How does a nanobody grip a surface that mixes charges with greasy patches? This site on 2-succinyl-6-hydroxy-2,4-cyclohexadiene-1-carboxylate synthase spreads both across helices and loops, and any polar group a binder covers needs a partner to replace the water it loses. All structures and binding effects here are predicted by computer, with none measured at the bench.

Target sequence: MSNFFLPYLKSHFHGTCNGSGEQLLICLHGFGESAAHFSPLTEGLGDQFTIIALDMPLHGKTDWQENRVFEKDDLVAVVMRVLHRYEKERFSLLGYSMGGRLALCLVEKMPTRIDHLIMLAADGLKNNPWHMFVTQTGIGNKLFKYNTFHPQLFFTLLHLWRRLGLLNQSIYKFALHRMDQPEKRELVYNVWTIMRKMMPDKKRCKQLLSGYHVLTLLVFGKYDRVIPPILGTRFADGSFPCKMIVLEKGHQLISTELGFIIKKNL

Starting nanobody: EVQLVESGGGLVQPGGSLTLSCAASGFIFSPNKMAWYRQAPGKKRELVAAISNLGSTKYMDSVKGRFTISRDNAKNSVYLQMNSLRAEDTAVYYCARLYWATGEPASWGQGTLVTVSS

The two are predicted to dock like this:
Amino acid sequence: MSNFFLPYLKSHFHGTCNGSGEQLLICLHGFGESAAHFSPLTEGLGDQFTIIALDMPLHGKTDWQENRVFEKDDLVAVVMRVLHRYEKERFSLLGYSMGGRLALCLVEKMPTRIDHLIMLAADGLKNNPWHMFVTQTGIGNKLFKYNTFHPQLFFTLLHLWRRLGLLNQSIYKFALHRMDQPEKRELVYNVWTIMRKMMPDKKRCKQLLSGYHVLTLLVFGKYDRVIPPILGTRFADGSFPCKMIVLEKGHQLISTELGFIIKKNL
Amino acid sequence: EVQLVESGGGLVQPGGSLTLSCAASGFIFSPNKMAWYRQAPGKKRELVAAISNLGSTKYMDSVKGRFTISRDNAKNSVYLQMNSLRAEDTAVYYCARLYWATGEPASWGQGTLVTVSS
């Protein structure tokens, strides 16, 4: 494994390089994670791929200094710098959770360069109304920032919704865990805000995956309460070349075993 | 081109107070996490206090209740108010800019000496 930095405008992006395969695999991590999360995939995929995992803004050792949110064209530019560094014109793309939403943004912008799309418990397949409100409206984002320091109303509403049966216990526990400490609330606010423009058009993505024959692999956990497999089933509607696998796991899919499963199904 | 310039160090008696300032330039200040570190003679540099981009603070155990970190985004500055100073607080104090996610130092200032002595 090696580490590298890519300058971009006033910023720099950190990434890791694993494997020695001739094809390039670019990996995008989930919320609160880093490029290191993908290291277990090397054993199964490293002979076919050179595996490039990137730290996104506010993650790992990436240093975002552009005084604006991260935009789709920024992500494209960073990926193009990776392609230039490794002297490749094309790549395969892997996105885990939040990174799946970012991967769909790349499909939207550069479909001609993508050989395979691998989506692991991917976010972005369904719009969460609360997420949409706090990221896509000015008032919603201001309330979200306020909640970071004054969460009592949020917790009261969350508890009330659970008591009224409007919120299942797994989602309630997930929301509480994510928001129960000031550091966690700051993480959620800052990451959701900086990524607010990373909203893919799913219908357009499917048209592009079909039109450019991008082979797509979806992997979900059977017990994943945050991103349940039904979202993958709905996305894999037969309009594009797509294979779906459901594992006997929760949300945490990345393992050495997963690398071999991916290899078998490409 | 990142510059962090500490000031406010000096000689002070035990029980006294001192305010350190760090003026930042060469980067966008407000979204960054900032910290104060210190290094006493013969010891490793250690974290004293940190402040997030939104104002949340952390302190090492030995300074809790005595030291206060703050920031002024309009002045691109971070401060360390040091009260009830003790001889063991004698060190060179460094301002640092942190990587947002890891909390590791990305940039350092030159340091300002604080001496607590009768």

Each round makes one substitution in the running best nanobody, and only substitutions that come out ahead are kept. Numbering is sequential along each chain rather than by antibody convention.

## Round 1: Arg97

In the binder's CDR3 loop, Arg97 forms a salt bridge with target Asp63. What happens on changing arginine 97 to lysine?

Result: The prediction is about level with the running best, so arginine stays. Lysine makes the same bridge, suggesting that either positive group serves.

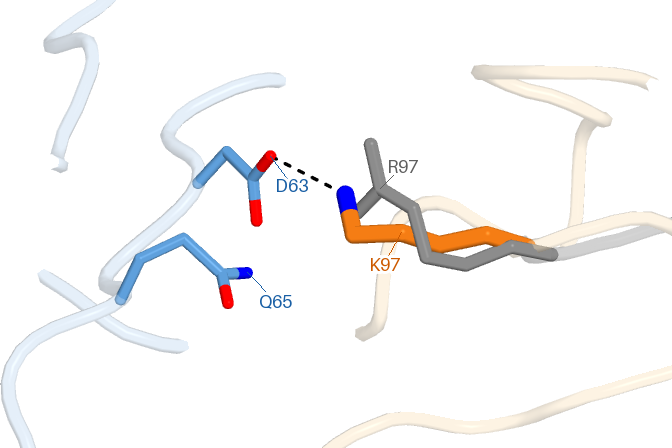
Arginine 97 (gray) to lysine (orange), with target Asp63 and Gln65 in blue. Here and below, any dashes link polar atoms that lie close in one sampled model; the text goes by what most predictions agree on, which may be fewer bonds.

## Round 2: Leu54

The binder's Leu54, in CDR2, rests against target Phe149 and Glu186. How does leucine 54 to valine fare?

Result: It comes out far behind in the prediction. No reliable binding arrangement emerges, but the shorter, beta-branched valine may fit this helical patch poorly.

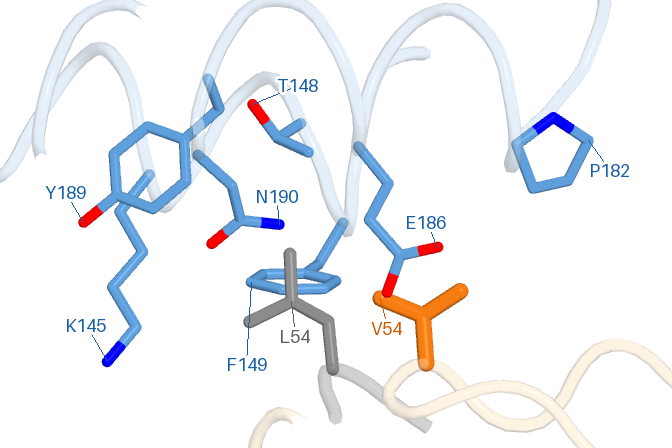
Leucine 54 to valine, near target Phe149, Glu186 and Tyr189.

## Round 3: Asn53

Next door, binder Asn53 hydrogen-bonds to target Asn190. What does asparagine 53 to arginine do?

Result: The variant falls behind the running best. Its modelled placement is uncertain, so contacts cannot explain the loss.

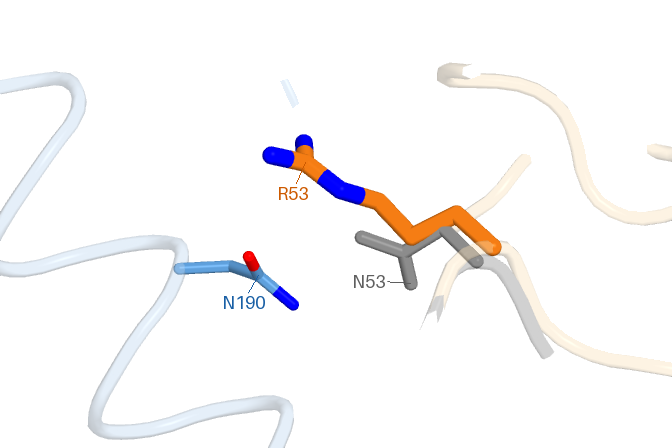
Asparagine 53 to arginine, beside target Asn190.

## Round 4: Ser52

Also in CDR2, Ser52 hydrogen-bonds to target Glu186. What about serine 52 to aspartate?

Result: The prediction puts it far behind, with no dependable picture of the complex. A larger, negative side chain plausibly both crowds and repels the glutamate.

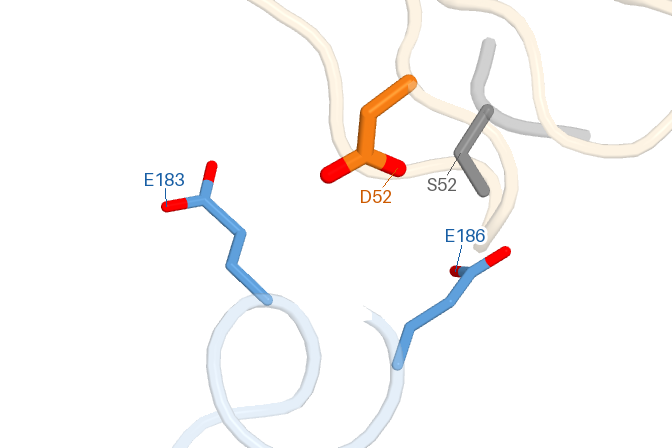
Serine 52 to aspartate, with target Glu183 and Glu186.

## Round 5: Pro31

The binder's Pro31, in CDR1, has no consistent contact with the target. Does proline 31 to asparagine matter?

Result: It comes out ahead in the prediction and joins the running best. Asn31 only grazes target Glu66, which hardly explains the gain. Releasing proline's backbone constraint may help the loop settle.

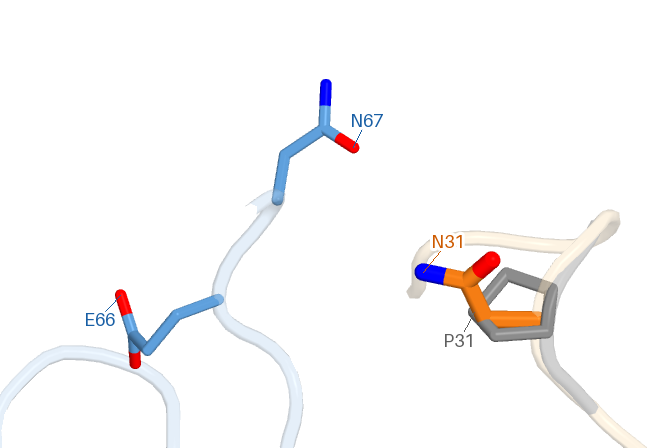
Proline 31 to asparagine, near target Glu66 and Asn67.

## Round 6: Ala101

In CDR3, Ala101 sits against target loop residues His59 and Gly60. Where does alanine 101 to threonine land?

Result: About even, so alanine remains. Threonine contacts target Gly32 and His59 and hydrogen-bonds to the Gly60 backbone, while binder Asn32 loses its hydrogen bond to target Gln65. These changes may cancel.

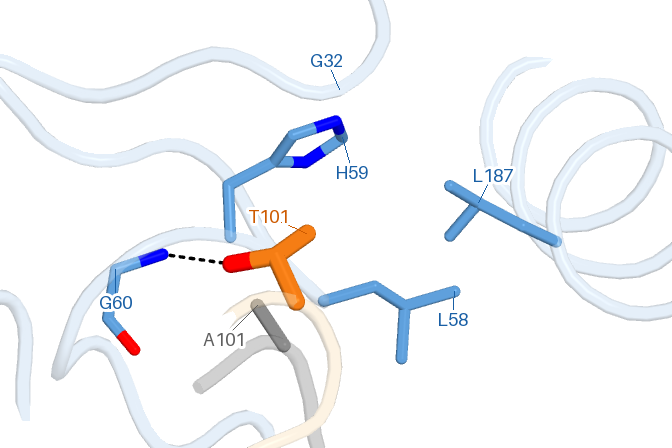
Alanine 101 to threonine, with target Gly32, His59 and Gly60.

## Round 7: Leu54

In the running best, binder Leu54 touches target Phe149, Glu186 and Tyr189. How does leucine 54 to isoleucine compare?

Result: This isomer comes out behind in the prediction. It keeps the first two contacts but misses Tyr189. Together with valine, it suggests that branching close to the backbone suits this patch poorly.

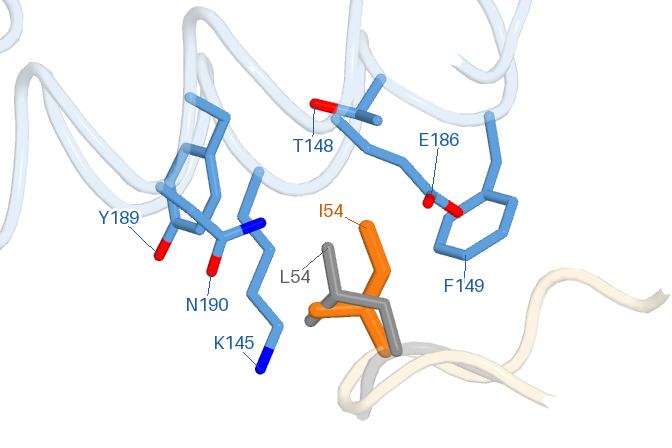
Leucine 54 to isoleucine, among target Phe149, Glu186 and Tyr189.

## Round 8: Tyr99

Tyr99 of CDR3 lies against target Lys61. What follows from tyrosine 99 to phenylalanine, which removes the hydroxyl?

Result: The prediction is essentially unchanged, and tyrosine is retained. Phenylalanine meets the same lysine, so the hydroxyl seems dispensable.

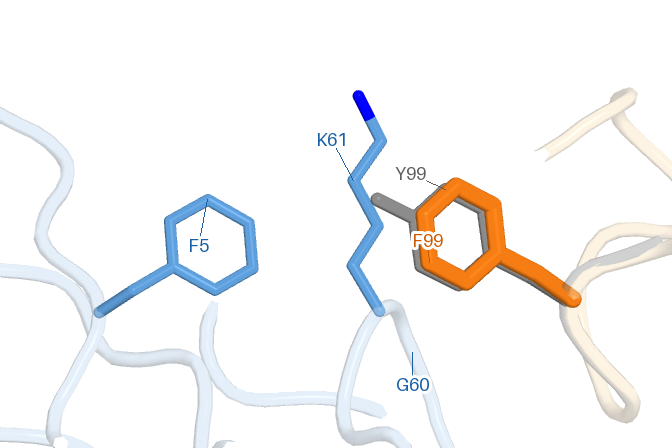
Tyrosine 99 to phenylalanine, with target Phe5, Gly60 and Lys61.

## Round 9: Ser52

Binder Ser52 still hydrogen-bonds to target Glu186. What is the effect of serine 52 to glycine?

Result: The variant comes out far ahead in the prediction and becomes the running best. Gly52 only brushes Glu186, but the backbones of binder Leu54 and Gly55 now hydrogen-bond to that glutamate, and binder Ser56 meets target Phe149. In CDR3, Trp100 loses contact with target Asn190, and Ala101 with target Gly60.

Removing the side chain probably lets CDR2 close around the carboxylate, a natural partner for backbone NH groups.

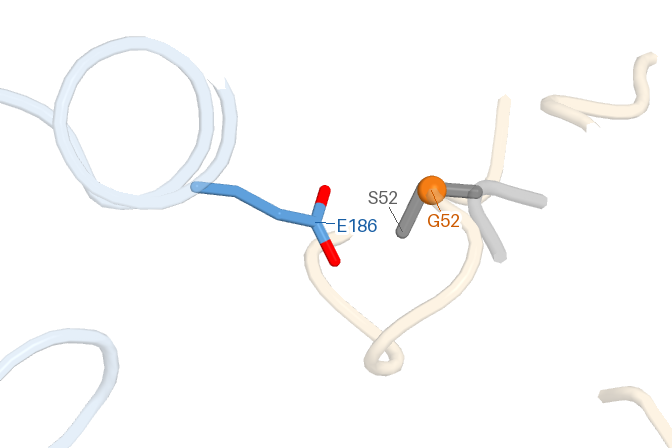
Serine 52 to glycine, beside target Glu186.

## Round 10: Tyr99

Binder Tyr99 leans on the target's positively charged Lys61. What comes of tyrosine 99 to glutamate?

Result: In the prediction, it trails the running best. Glutamate touches the lysine without forming a salt bridge, and binder Trp100 regains target Asn190. An aromatic ring likely offers a better surface for lysine's hydrocarbon chain.

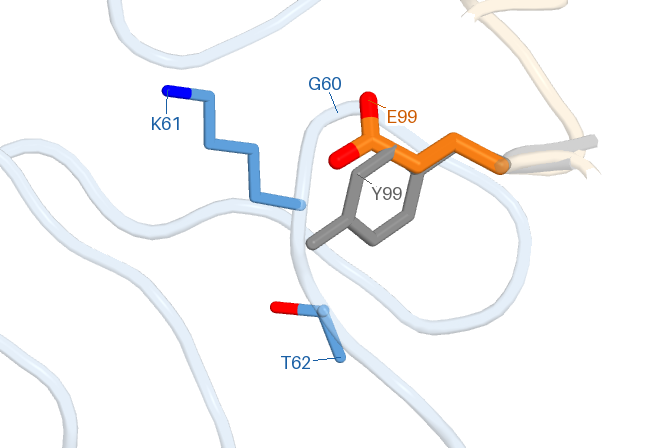
Tyrosine 99 to glutamate, with target Gly60, Lys61 and Thr62.

## Round 11: Gly55

The backbone of CDR2's Gly55 hydrogen-bonds to target Glu186. How does the design respond to glycine 55 to methionine?

Result: It drops behind in the prediction. Methionine contacts target Phe149, but the backbone bond disappears. Binder Ser56 loses Phe149, and binder Trp100 loses target Leu187. The added bulk may distort the loop.

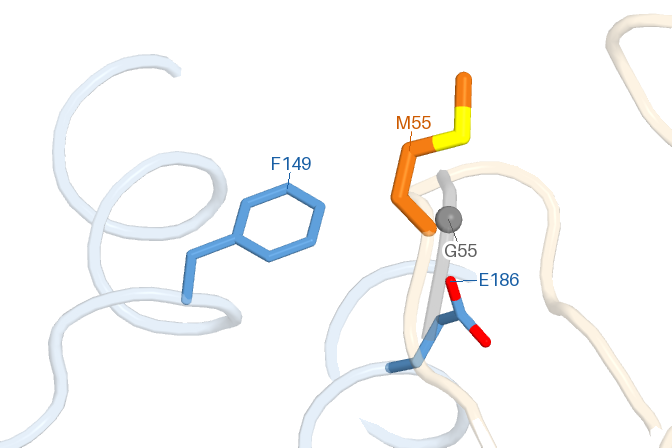
Glycine 55 to methionine, near target Phe149 and Glu186.

## Round 12: Ala101

Binder Ala101 now touches target His59 and shares a backbone-to-backbone hydrogen bond with target Leu58. What does alanine 101 to leucine change?

Result: Leucine comes out ahead in the prediction and is carried forward. It preserves both interactions and also reaches target Gly32 and Leu187. It probably fills nonpolar space that alanine and threonine are too short to span.

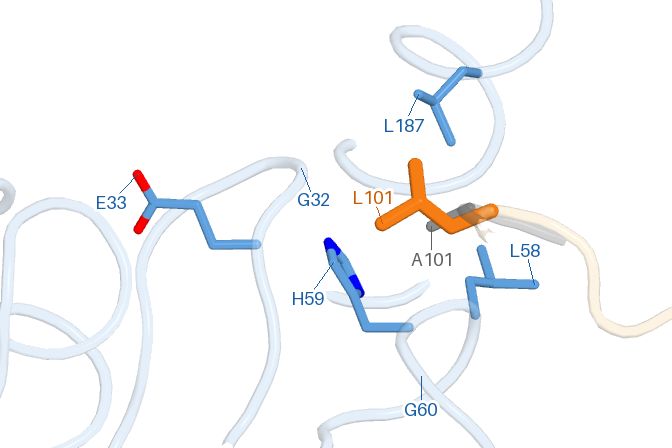
Alanine 101 to leucine, among target Gly32, Leu58, His59 and Leu187.

## Round 13: Gly52

Binder Gly52 makes only glancing contact with target Glu186. How does glycine 52 to asparagine perform?

Result: The prediction leaves it far behind. Asparagine hydrogen-bonds to Glu186, but binder Asn53 and Leu54 lose their backbone bonds to it, and Leu54 also loses target Lys145. As with serine and aspartate, a side chain here seems to obstruct the loop's fit.

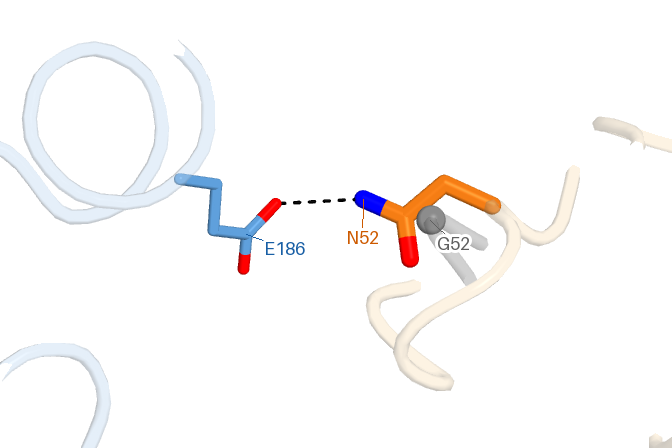
Glycine 52 to asparagine, beside target Glu186.

## Round 14: Trp100

In CDR3, Trp100 spans target Leu58, Glu186 and Leu187. What happens with tryptophan 100 to asparagine?

Result: It comes out behind in the prediction. Asparagine retains only Leu58. Binder Ser56 gains a backbone bond to target Glu186, but binder Asn53 loses its own, and binder Leu101 loses its bond to target Leu58. The broad ring probably helps seat both loops.

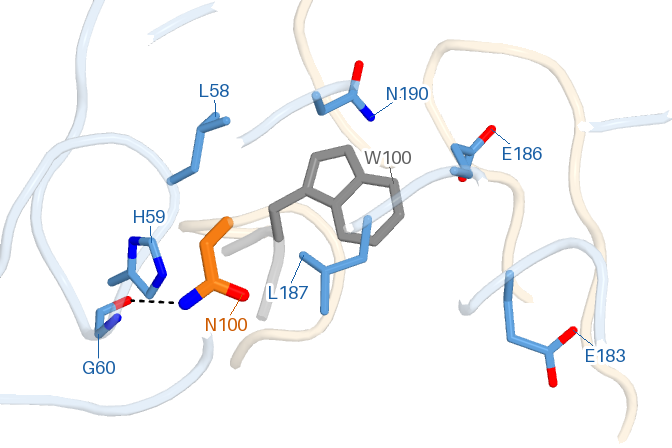
Tryptophan 100 to asparagine, with target Leu58, Glu186 and Leu187.

## What this target wants

The best design overall combines proline 31 to asparagine, serine 52 to glycine and alanine 101 to leucine. It comes out far ahead of the start in the prediction, with a confidently modelled interface.

Final nanobody: EVQLVESGGGLVQPGGSLTLSCAASGFIFSNNKMAWYRQAPGKKRELVAAIGNLGSTKYMDSVKGRFTISRDNAKNSVYLQMNSLRAEDTAVYYCARLYWLTGEPASWGQGTLVTVSS

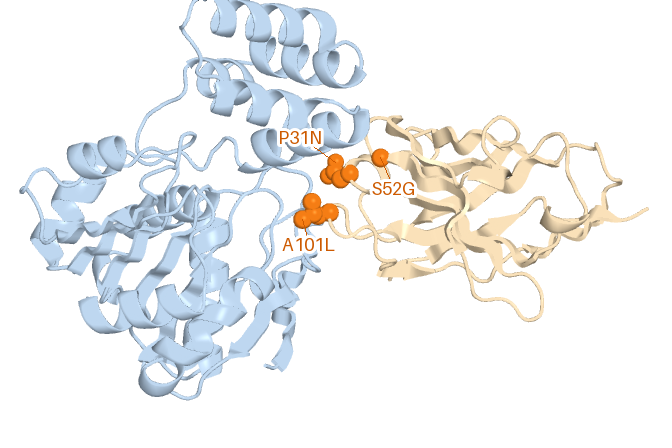
The final complex, with the target pale blue, the binder pale orange and side chains that differ from the start as orange spheres.

The predictions favor a CDR2 that holds target Glu186 through the backbone of binder residues 53 to 55. Glycine suits positions 52 and 55, Asn53 bonds to target Asn190, and Leu54 covers target Phe149 and Tyr189.

In CDR3, they favor a positive charge at 97 for target Asp63, an aromatic ring at 99 for target Lys61, and large hydrophobic residues at 100 and 101 around target Leu58, His59 and Leu187. In CDR1, asparagine is preferred to proline at 31.

The binder choices they discourage are a side chain at 52, arginine at 53, beta branching at 54, bulk at 55, glutamate at 99 and a small polar residue at 100.